# Designing a minibinder against a Streptomyces EssD-like protein

The target is the type VII secretion system protein EssD-like domain-containing protein from Streptomyces.

Target sequence: MATGAFATLTKADYTPPPRPGLKFGLPGLNSLPAGDRARGHLIGFSMGGSNTDTRNFVPMYQRANQTMFDHAEKVILGSITEGGNQFIQVTPVYGNRQSPIPTKVEFLSFGTKTVRCEFDNTATATYRCW

Starting binder: RTIMQFDDDDDEFLRFILRGDTVSIIRIIRRRDGRIEIEVTERTIDEAIRIVERFSRYFARGRGRRRRRRR

Here is the predicted structure of the unmutated complex.
Amino acid sequence: MATGAFATLTKADYTPPPRPGLKFGLPGLNSLPAGDRARGHLIGFSMGGSNTDTRNFVPMYQRANQTMFDHAEKVILGSITEGGNQFIQVTPVYGNRQSPIPTKVEFLSFGTKTVRCEFDNTATATYRCW
Amino acid sequence: RTIMQFDDDDDEFLRFILRGDTVSIIRIIRRRDGRIEIEVTERTIDEAIRIVERFSRYFARGRGRRRRRRR
Repeated sequence: MATGAFATLTKADYTPPPRPGLKFGLPGLNSLPAGDRARGHLIGFSMGGSNTDTRNFVPMYQRANQTMFDHAEKVILGSITEGGNQFIQVTPVYGNRQSPIPTKVEFLSFGTKTVRCEFDNTATATYRCW
Repeated sequence: RTIMQFDDDDDEFLRFILRGDTVSIIRIIRRRDGRIEIEVTERTIDEAIRIVERFSRYFARGRGRRRRRRR
């Protein structure tokens, strides 16, 4: 089970679309509702994150994955594409150590910009940033 | 490249906590006898970023300790 990832990022790390397809198995993914499941990157593809190392992935509701992109990853991408320097740390939180599905993902970034958010891994995709 | 990725088989992990302009770097080491050792250092944001860059390069050869140690 992935336990976290961190990185330092600059403009050179920005990776534009399109993203290559993901072709690996991820324990717990198929227990999520069909049509709302995602292989959630910890370090996103657009930030240079691995598409092949399973330690960079957790099973996520697709809506939660999208919410993390919209409210945290976009901010980091804006910073580095404008020449900023960002540290990011993305930490899955597991309520049950036997479940491979995190209950939330903690997102911390500092440097040029500060982002601090928690993204609930639920179908409702609730979240908070502060 | 300075990306680090961990799973539950790793015996060493870093966690970063931001408090104002200070970053607490928590190094967590799982020993073979099951003990958990915790080291905490305080750094500025700029120092923390430099540490991540150094740590990432140091672990590039041993990243994912089970996947790369035997090359």

All structures and binding effects described here are computed predictions, not measurements.

## The binder's first strand and hydrophobic face

Round 1 changes binder isoleucine 3 to asparagine and glutamine 5 to leucine, both in the first strand. Ile3 rests against target Ala7 and Ile43, while Gln5 hydrogen-bonds to target Asp53 and contacts target Arg55 and Asn56.

Computed binding goes up, making this the baseline. Asn3 keeps target Ile43 and hydrogen-bonds to the target Gly48 backbone. Leu5 gives up the bond to target Asp53 but adds contact with target Ala5. Either new interaction could explain the gain.

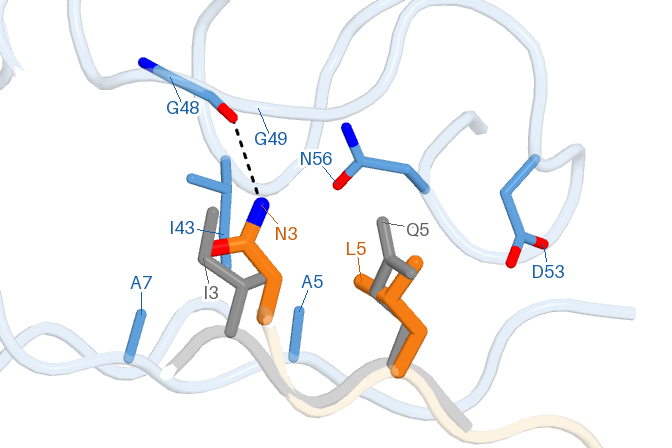
Glutamine 5 to leucine and isoleucine 3 to asparagine, old side chains gray and new ones orange, with target Ala5, Ile43, Gly48 and Asp53 in blue. The close-ups each come from a single predicted structure, whose polar contacts are dashed; the text follows the consensus of the predictions, so the two can differ.

Round 2 changes arginine 1 to aspartate and phenylalanine 16 to threonine. Arg1 forms a salt bridge with target Asp13, and Phe16, in the second strand, lies against target Phe6, Phe87 and Gln89.

Predicted affinity is far lower, and no reliable bound arrangement emerges. Charge repulsion and lost aromatic packing are both plausible causes.

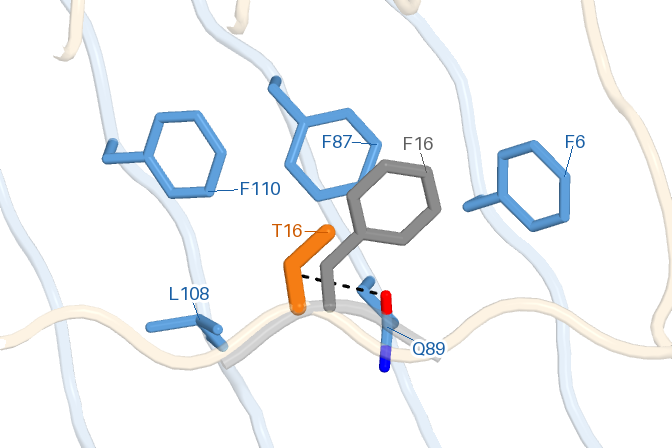
Phenylalanine 16 to threonine, beside target Phe6, Phe87 and Gln89.

Round 3 changes isoleucine 45 to leucine and isoleucine 49 to asparagine. Both sit in the binder's helix and touch target Phe110.

The modelled interface deteriorates sharply, and the binder cannot be placed with confidence. A polar amide may be costly against this aromatic surface, though leucine's different shape could also contribute.

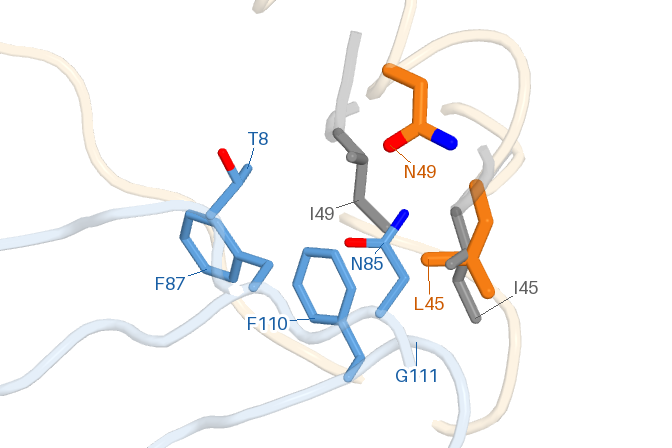
Isoleucine 49 to asparagine and isoleucine 45 to leucine, overlaid on the earlier pose near target Phe87 and Phe110.

Round 4 changes phenylalanine 16 to leucine and glutamate 53 to histidine. Phe16 contacts target Phe6, Phe87 and Gln89, while Glu53, in the helix, meets target Thr8.

Predicted affinity decreases. Leu16 now packs against target Phe87 and Phe110, His53 finds no steady partner, and binder Asn3 and Ala48 lose contacts. Leucine may fill the site less well than a flat ring.

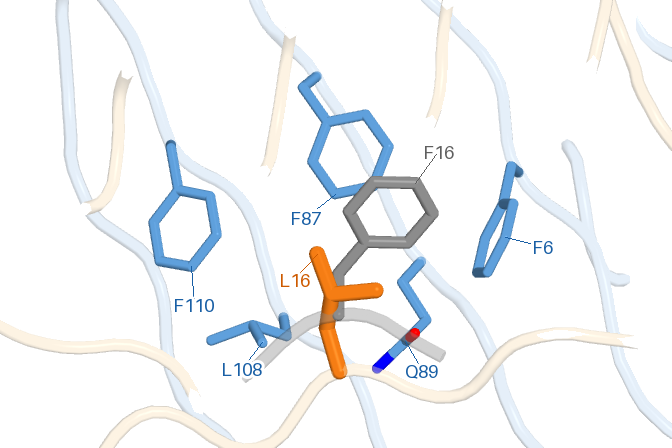
Phenylalanine 16 to leucine, among target Phe6, Phe87 and Phe110.

Round 5 changes phenylalanine 6 to histidine and valine 23 to isoleucine. Binder Phe6 pairs its backbone with target Thr3 and Gly4 and leans on the target's own Phe6. Val23, in the third strand, touches target Phe110.

Computed binding goes down steeply. Ile23 keeps its contact, but His6 disengages, the binder shifts, and its Met4 loses backbone pairing with target Phe6. The nonpolar ring probably helps hold the strand in place.

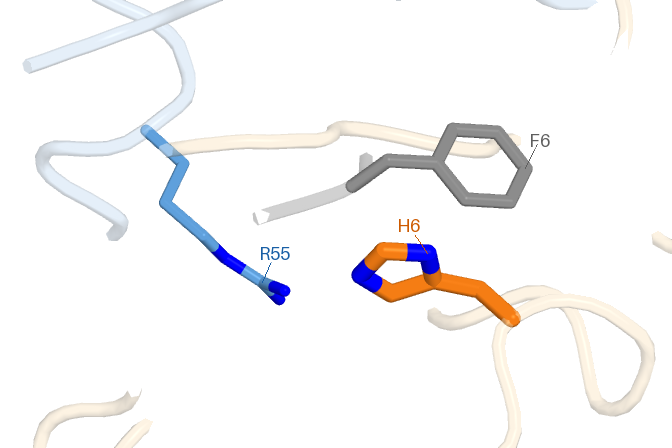
Phenylalanine 6 to histidine near target Arg55, with the old binder overlaid on the new pose.

## The ends of the first strand and the helix

Round 6 changes asparagine 3 to serine and aspartate 8 to methionine. Asn3 contacts target Ile43 and Gly48, while Asp8, just past the strand, hydrogen-bonds to the target Met1 backbone.

The pair is expected to reduce affinity. Ser3 only grazes target Ala7, Met8 only brushes target Thr3, and the binder shifts, moving its Met4 from target Phe6 toward target Ile43. Loosening both ends may let the strand slide.

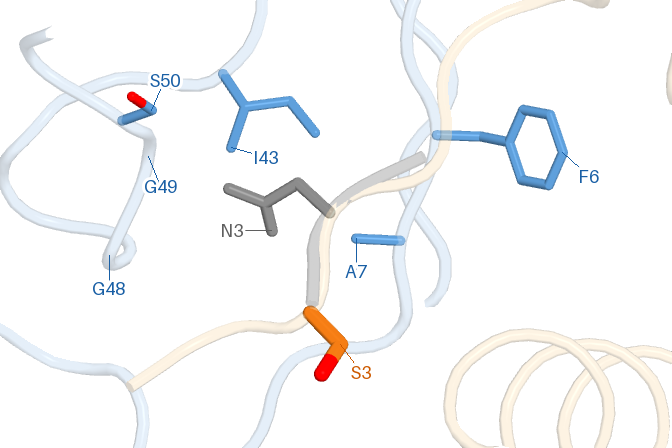
Asparagine 3 to serine, near target Ala7, Ile43 and Gly48.

Round 7 changes arginine 1 to lysine and isoleucine 45 to histidine. Their partners are target Asp13 and Phe110, respectively.

Predicted affinity is essentially unchanged, so the round 1 baseline stays. Lys1 preserves the salt bridge and His45 still meets target Phe110, suggesting that position 45 tolerates polarity.

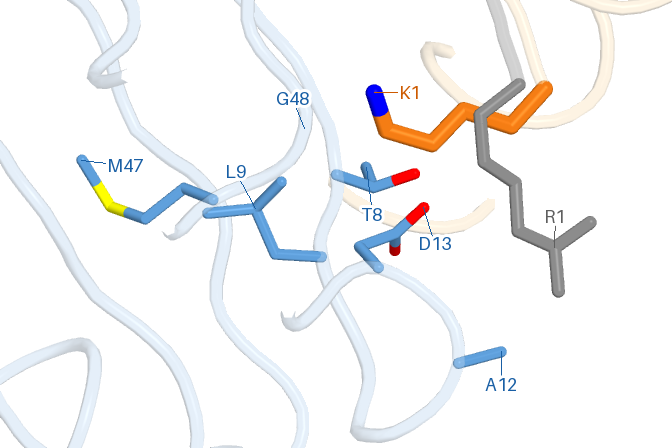
Arginine 1 to lysine, beside target Ala12 and Asp13.

Round 8 changes asparagine 3 back to isoleucine and valine 52 to alanine. Asn3 touches target Ile43 and Gly48, and Val52, in the helix, lies against target Phe6, Ala7, Thr8 and Phe87.

The modelled interface improves, and both mutations enter the baseline. Ile3 regains target Ala7, Ala52 retains target Phe6 and Phe87, and binder Thr2 gains backbone pairing with target Thr8. Binder Phe16 reaches target Phe110, and binder Arg65 no longer sits near the like-charged target Arg55. A smaller residue at 52 may let the strand settle, although neither mutation is tested alone.

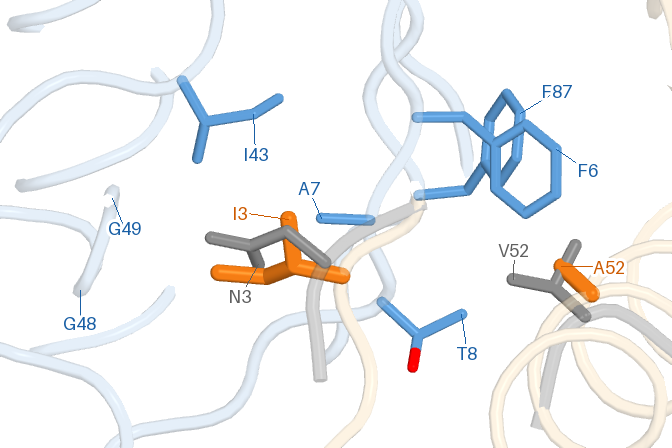
Asparagine 3 to isoleucine and valine 52 to alanine, with target Phe6, Ala7, Ile43 and Phe87.

## The binder's sheet against the target's aromatic patch

Round 9 changes phenylalanine 16 to tyrosine and valine 23 to alanine. Phe16 contacts target Phe6, Phe87, Gln89 and Phe110, the last shared with Val23.

Predicted affinity decreases greatly. Tyr16 loses target Phe6, and Ala23 makes no lasting contact. The added hydroxyl may fit poorly, while alanine is probably too short to reach the target.

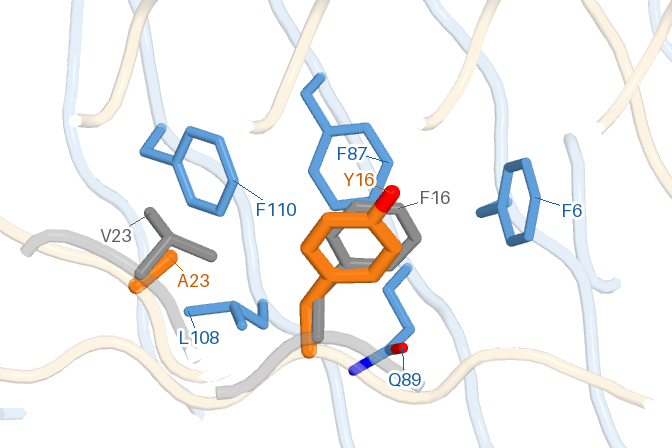
Phenylalanine 16 to tyrosine and valine 23 to alanine, facing target Phe6, Phe87 and Phe110.

Round 10 changes methionine 4 to phenylalanine, phenylalanine 6 to tyrosine and glutamate 53 to aspartate. Binder Met4 and Phe6 both rest on target Phe6, and Glu53 touches target Thr8.

Computed binding goes down. That packing persists and Asp53 adds a hydrogen bond to target Thr8, but binder Thr2 loses its backbone pairing there and Tyr6 loses a bond to target Thr3. Bulkier side chains may strain the strand, though the contacts single out no mutation.

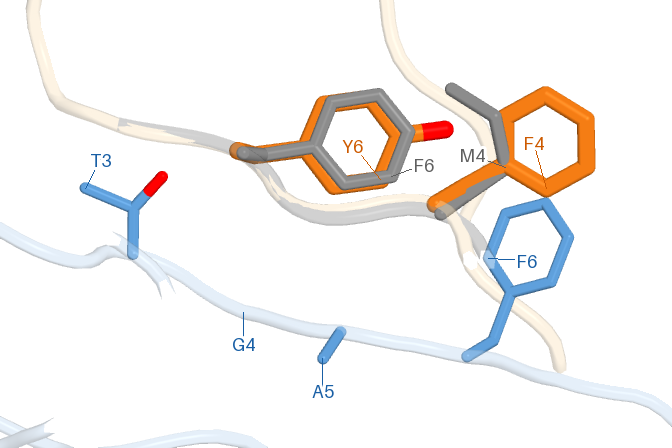
Phenylalanine 6 to tyrosine and methionine 4 to phenylalanine, along target Thr3, Gly4 and Phe6.

Round 11 changes phenylalanine 6 to histidine and phenylalanine 16 to arginine. Both rings contact target Phe6, and Phe16 also meets target Phe87, Gln89 and Phe110.

Predicted affinity is much lower, with no dependable placement of the binder. Polar and charged groups are probably poor partners for this patch.

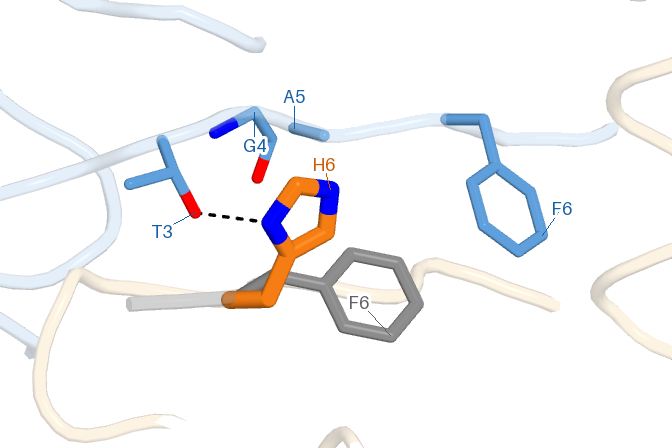
Phenylalanine 6 to histidine, beside target Thr3, Gly4 and Phe6.

Round 12 changes methionine 4 to phenylalanine and leucine 18 to phenylalanine. Met4 lies on target Phe6, and Leu18, in the second strand, on target Leu108 and Phe110.

The modelled interface deteriorates severely, leaving the pose too uncertain to read contacts from. Crowding is a possible cause, since even a hydrophobic site has limited room for rings.

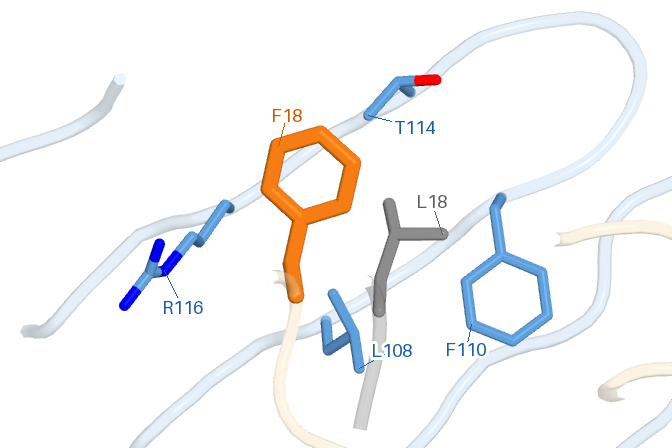
Leucine 18 to phenylalanine, near target Leu108 and Phe110.

Round 13 changes methionine 4 to serine, aspartate 8 to isoleucine and phenylalanine 16 to valine. Met4 contacts target Phe6, Asp8 holds target Met1, and Phe16 spans the aromatic patch.

These mutations are expected to reduce affinity substantially. Ser4 and Ile8 preserve backbone pairing, but the aspartate side chain's hydrogen bond is gone. Val16 gains target Leu108 yet loses target Phe6, which binder Ala52 also loses. Smaller side chains may cover that ring poorly, even though binder Phe59 now reaches it.

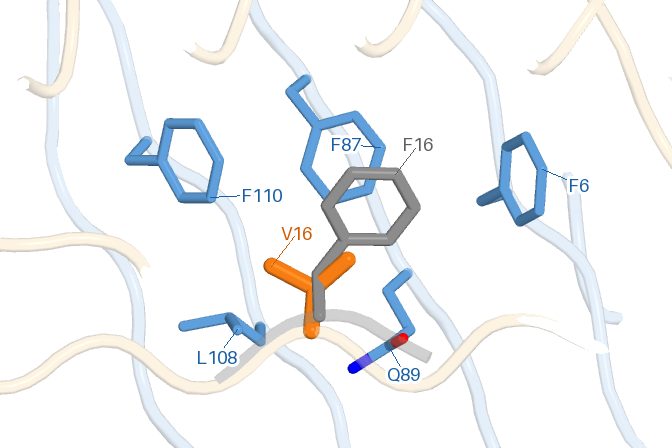
Phenylalanine 16 to valine, among target Phe6, Phe87 and Leu108.

## The interface rim and the paired strand

Round 14 changes arginine 1 to glycine, isoleucine 17 to tyrosine and isoleucine 45 to glutamine. In the round 8 baseline, Arg1 has no steady contact, Ile17 skims target Leu108, and Ile45 touches target Phe110.

Predicted affinity is higher, and all three are carried forward. The Gly1 backbone hydrogen-bonds to target Asp13, Tyr17 remains peripheral, and Gln45 keeps its packing while bonding to the target Gly111 backbone. Binder Arg15 trades a salt bridge with target Glu106 for a bond to the target Thr3 backbone. The new hydrogen bonds may outweigh binder Phe16 and Leu18 losing target Phe110.

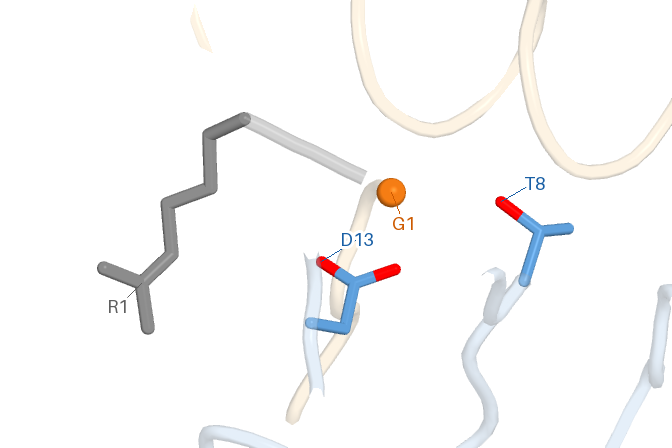
Arginine 1 to glycine near target Thr8 and Asp13, with the old binder overlaid on the new pose.

Round 15 changes isoleucine 3 to tryptophan, leucine 5 to asparagine and serine 56 to asparagine. Ile3 touches target Ala7 and Ile43, and Leu5 meets target Asp53, Arg55 and Asn56. Ser56, in the helix, has no consistent partner.

Predicted affinity decreases. Trp3 makes only glancing contact, both asparagines bond to the target Phe6 backbone, and pairing with target Met1 and Thr3 is lost. The strand appears to slip out of register, perhaps because tryptophan is too large.

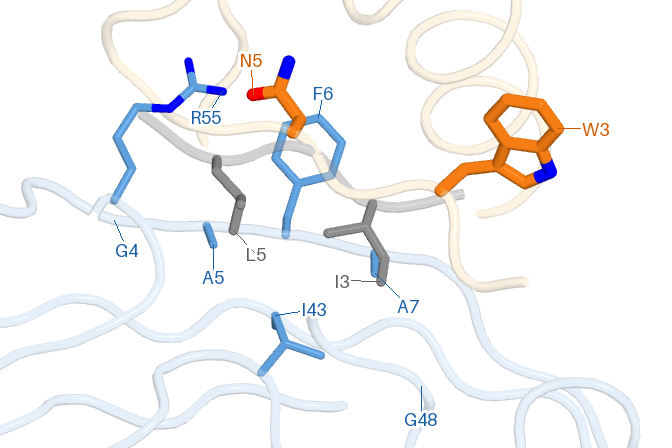
Leucine 5 to asparagine and isoleucine 3 to tryptophan, with target Phe6, Ala7, Ile43 and Arg55.

Round 16 changes isoleucine 3 to valine and glutamine 45 to glutamate. Ile3 contacts target Ala7 and Ile43, and Gln45 contacts target Phe110 and Gly111.

Computed binding stays about level, and the baseline is retained. Both replacements keep those contacts, while backbone pairing with target Thr8 passes from binder Thr2 to Gly1. Similar side-chain shapes probably explain the tolerance.

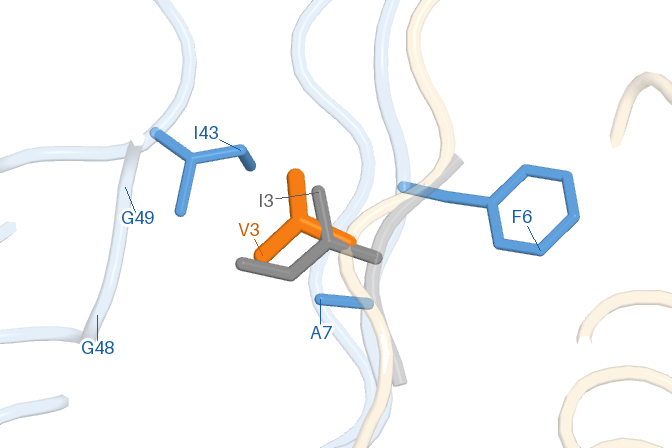
Isoleucine 3 to valine, beside target Ala7 and Ile43.

## The whole interface

The best design comes from round 14, with a confidently modelled interface and far higher predicted affinity than the start. It differs from the starting binder at Gly1, Leu5, Tyr17, Gln45 and Ala52.

Final binder: GTIMLFDDDDDEFLRFYLRGDTVSIIRIIRRRDGRIEIEVTERTQDEAIRIAERFSRYFARGRGRRRRRRR

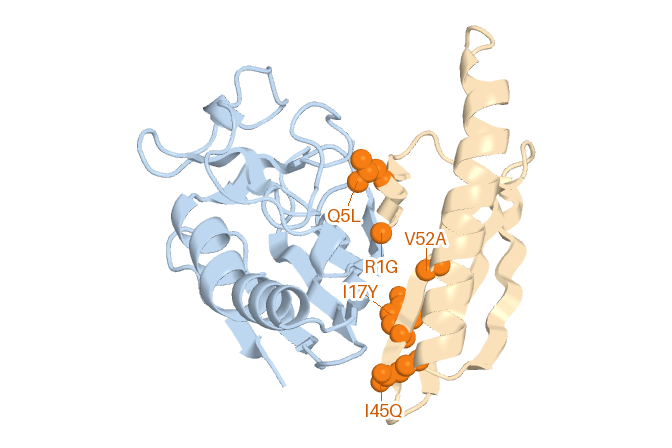
The final complex, with the target pale blue, the binder pale orange and side chains that differ from the start as orange spheres.

The predictions favor a binder strand that pairs with the target backbone from Met1 to Thr8, beside a hydrophobic face covering target Phe6, Phe87, Leu108 and Phe110. Because mutations always come in groups, individual preferences are inferred. On the binder, they point to phenylalanine at 6 and 16, methionine at 4, medium aliphatic side chains at 3, 5, 18, 23 and 49, and a small residue at 52.

At the rim, the predictions favor aspartate at binder position 8 and glutamine or glutamate at 45, each able to hydrogen-bond to the target backbone, while position 1 needs no positive charge. They argue against polar replacements at 6, 16 and 49, smaller side chains at 16 and 23, and bulky rings at 3, 4 and 18.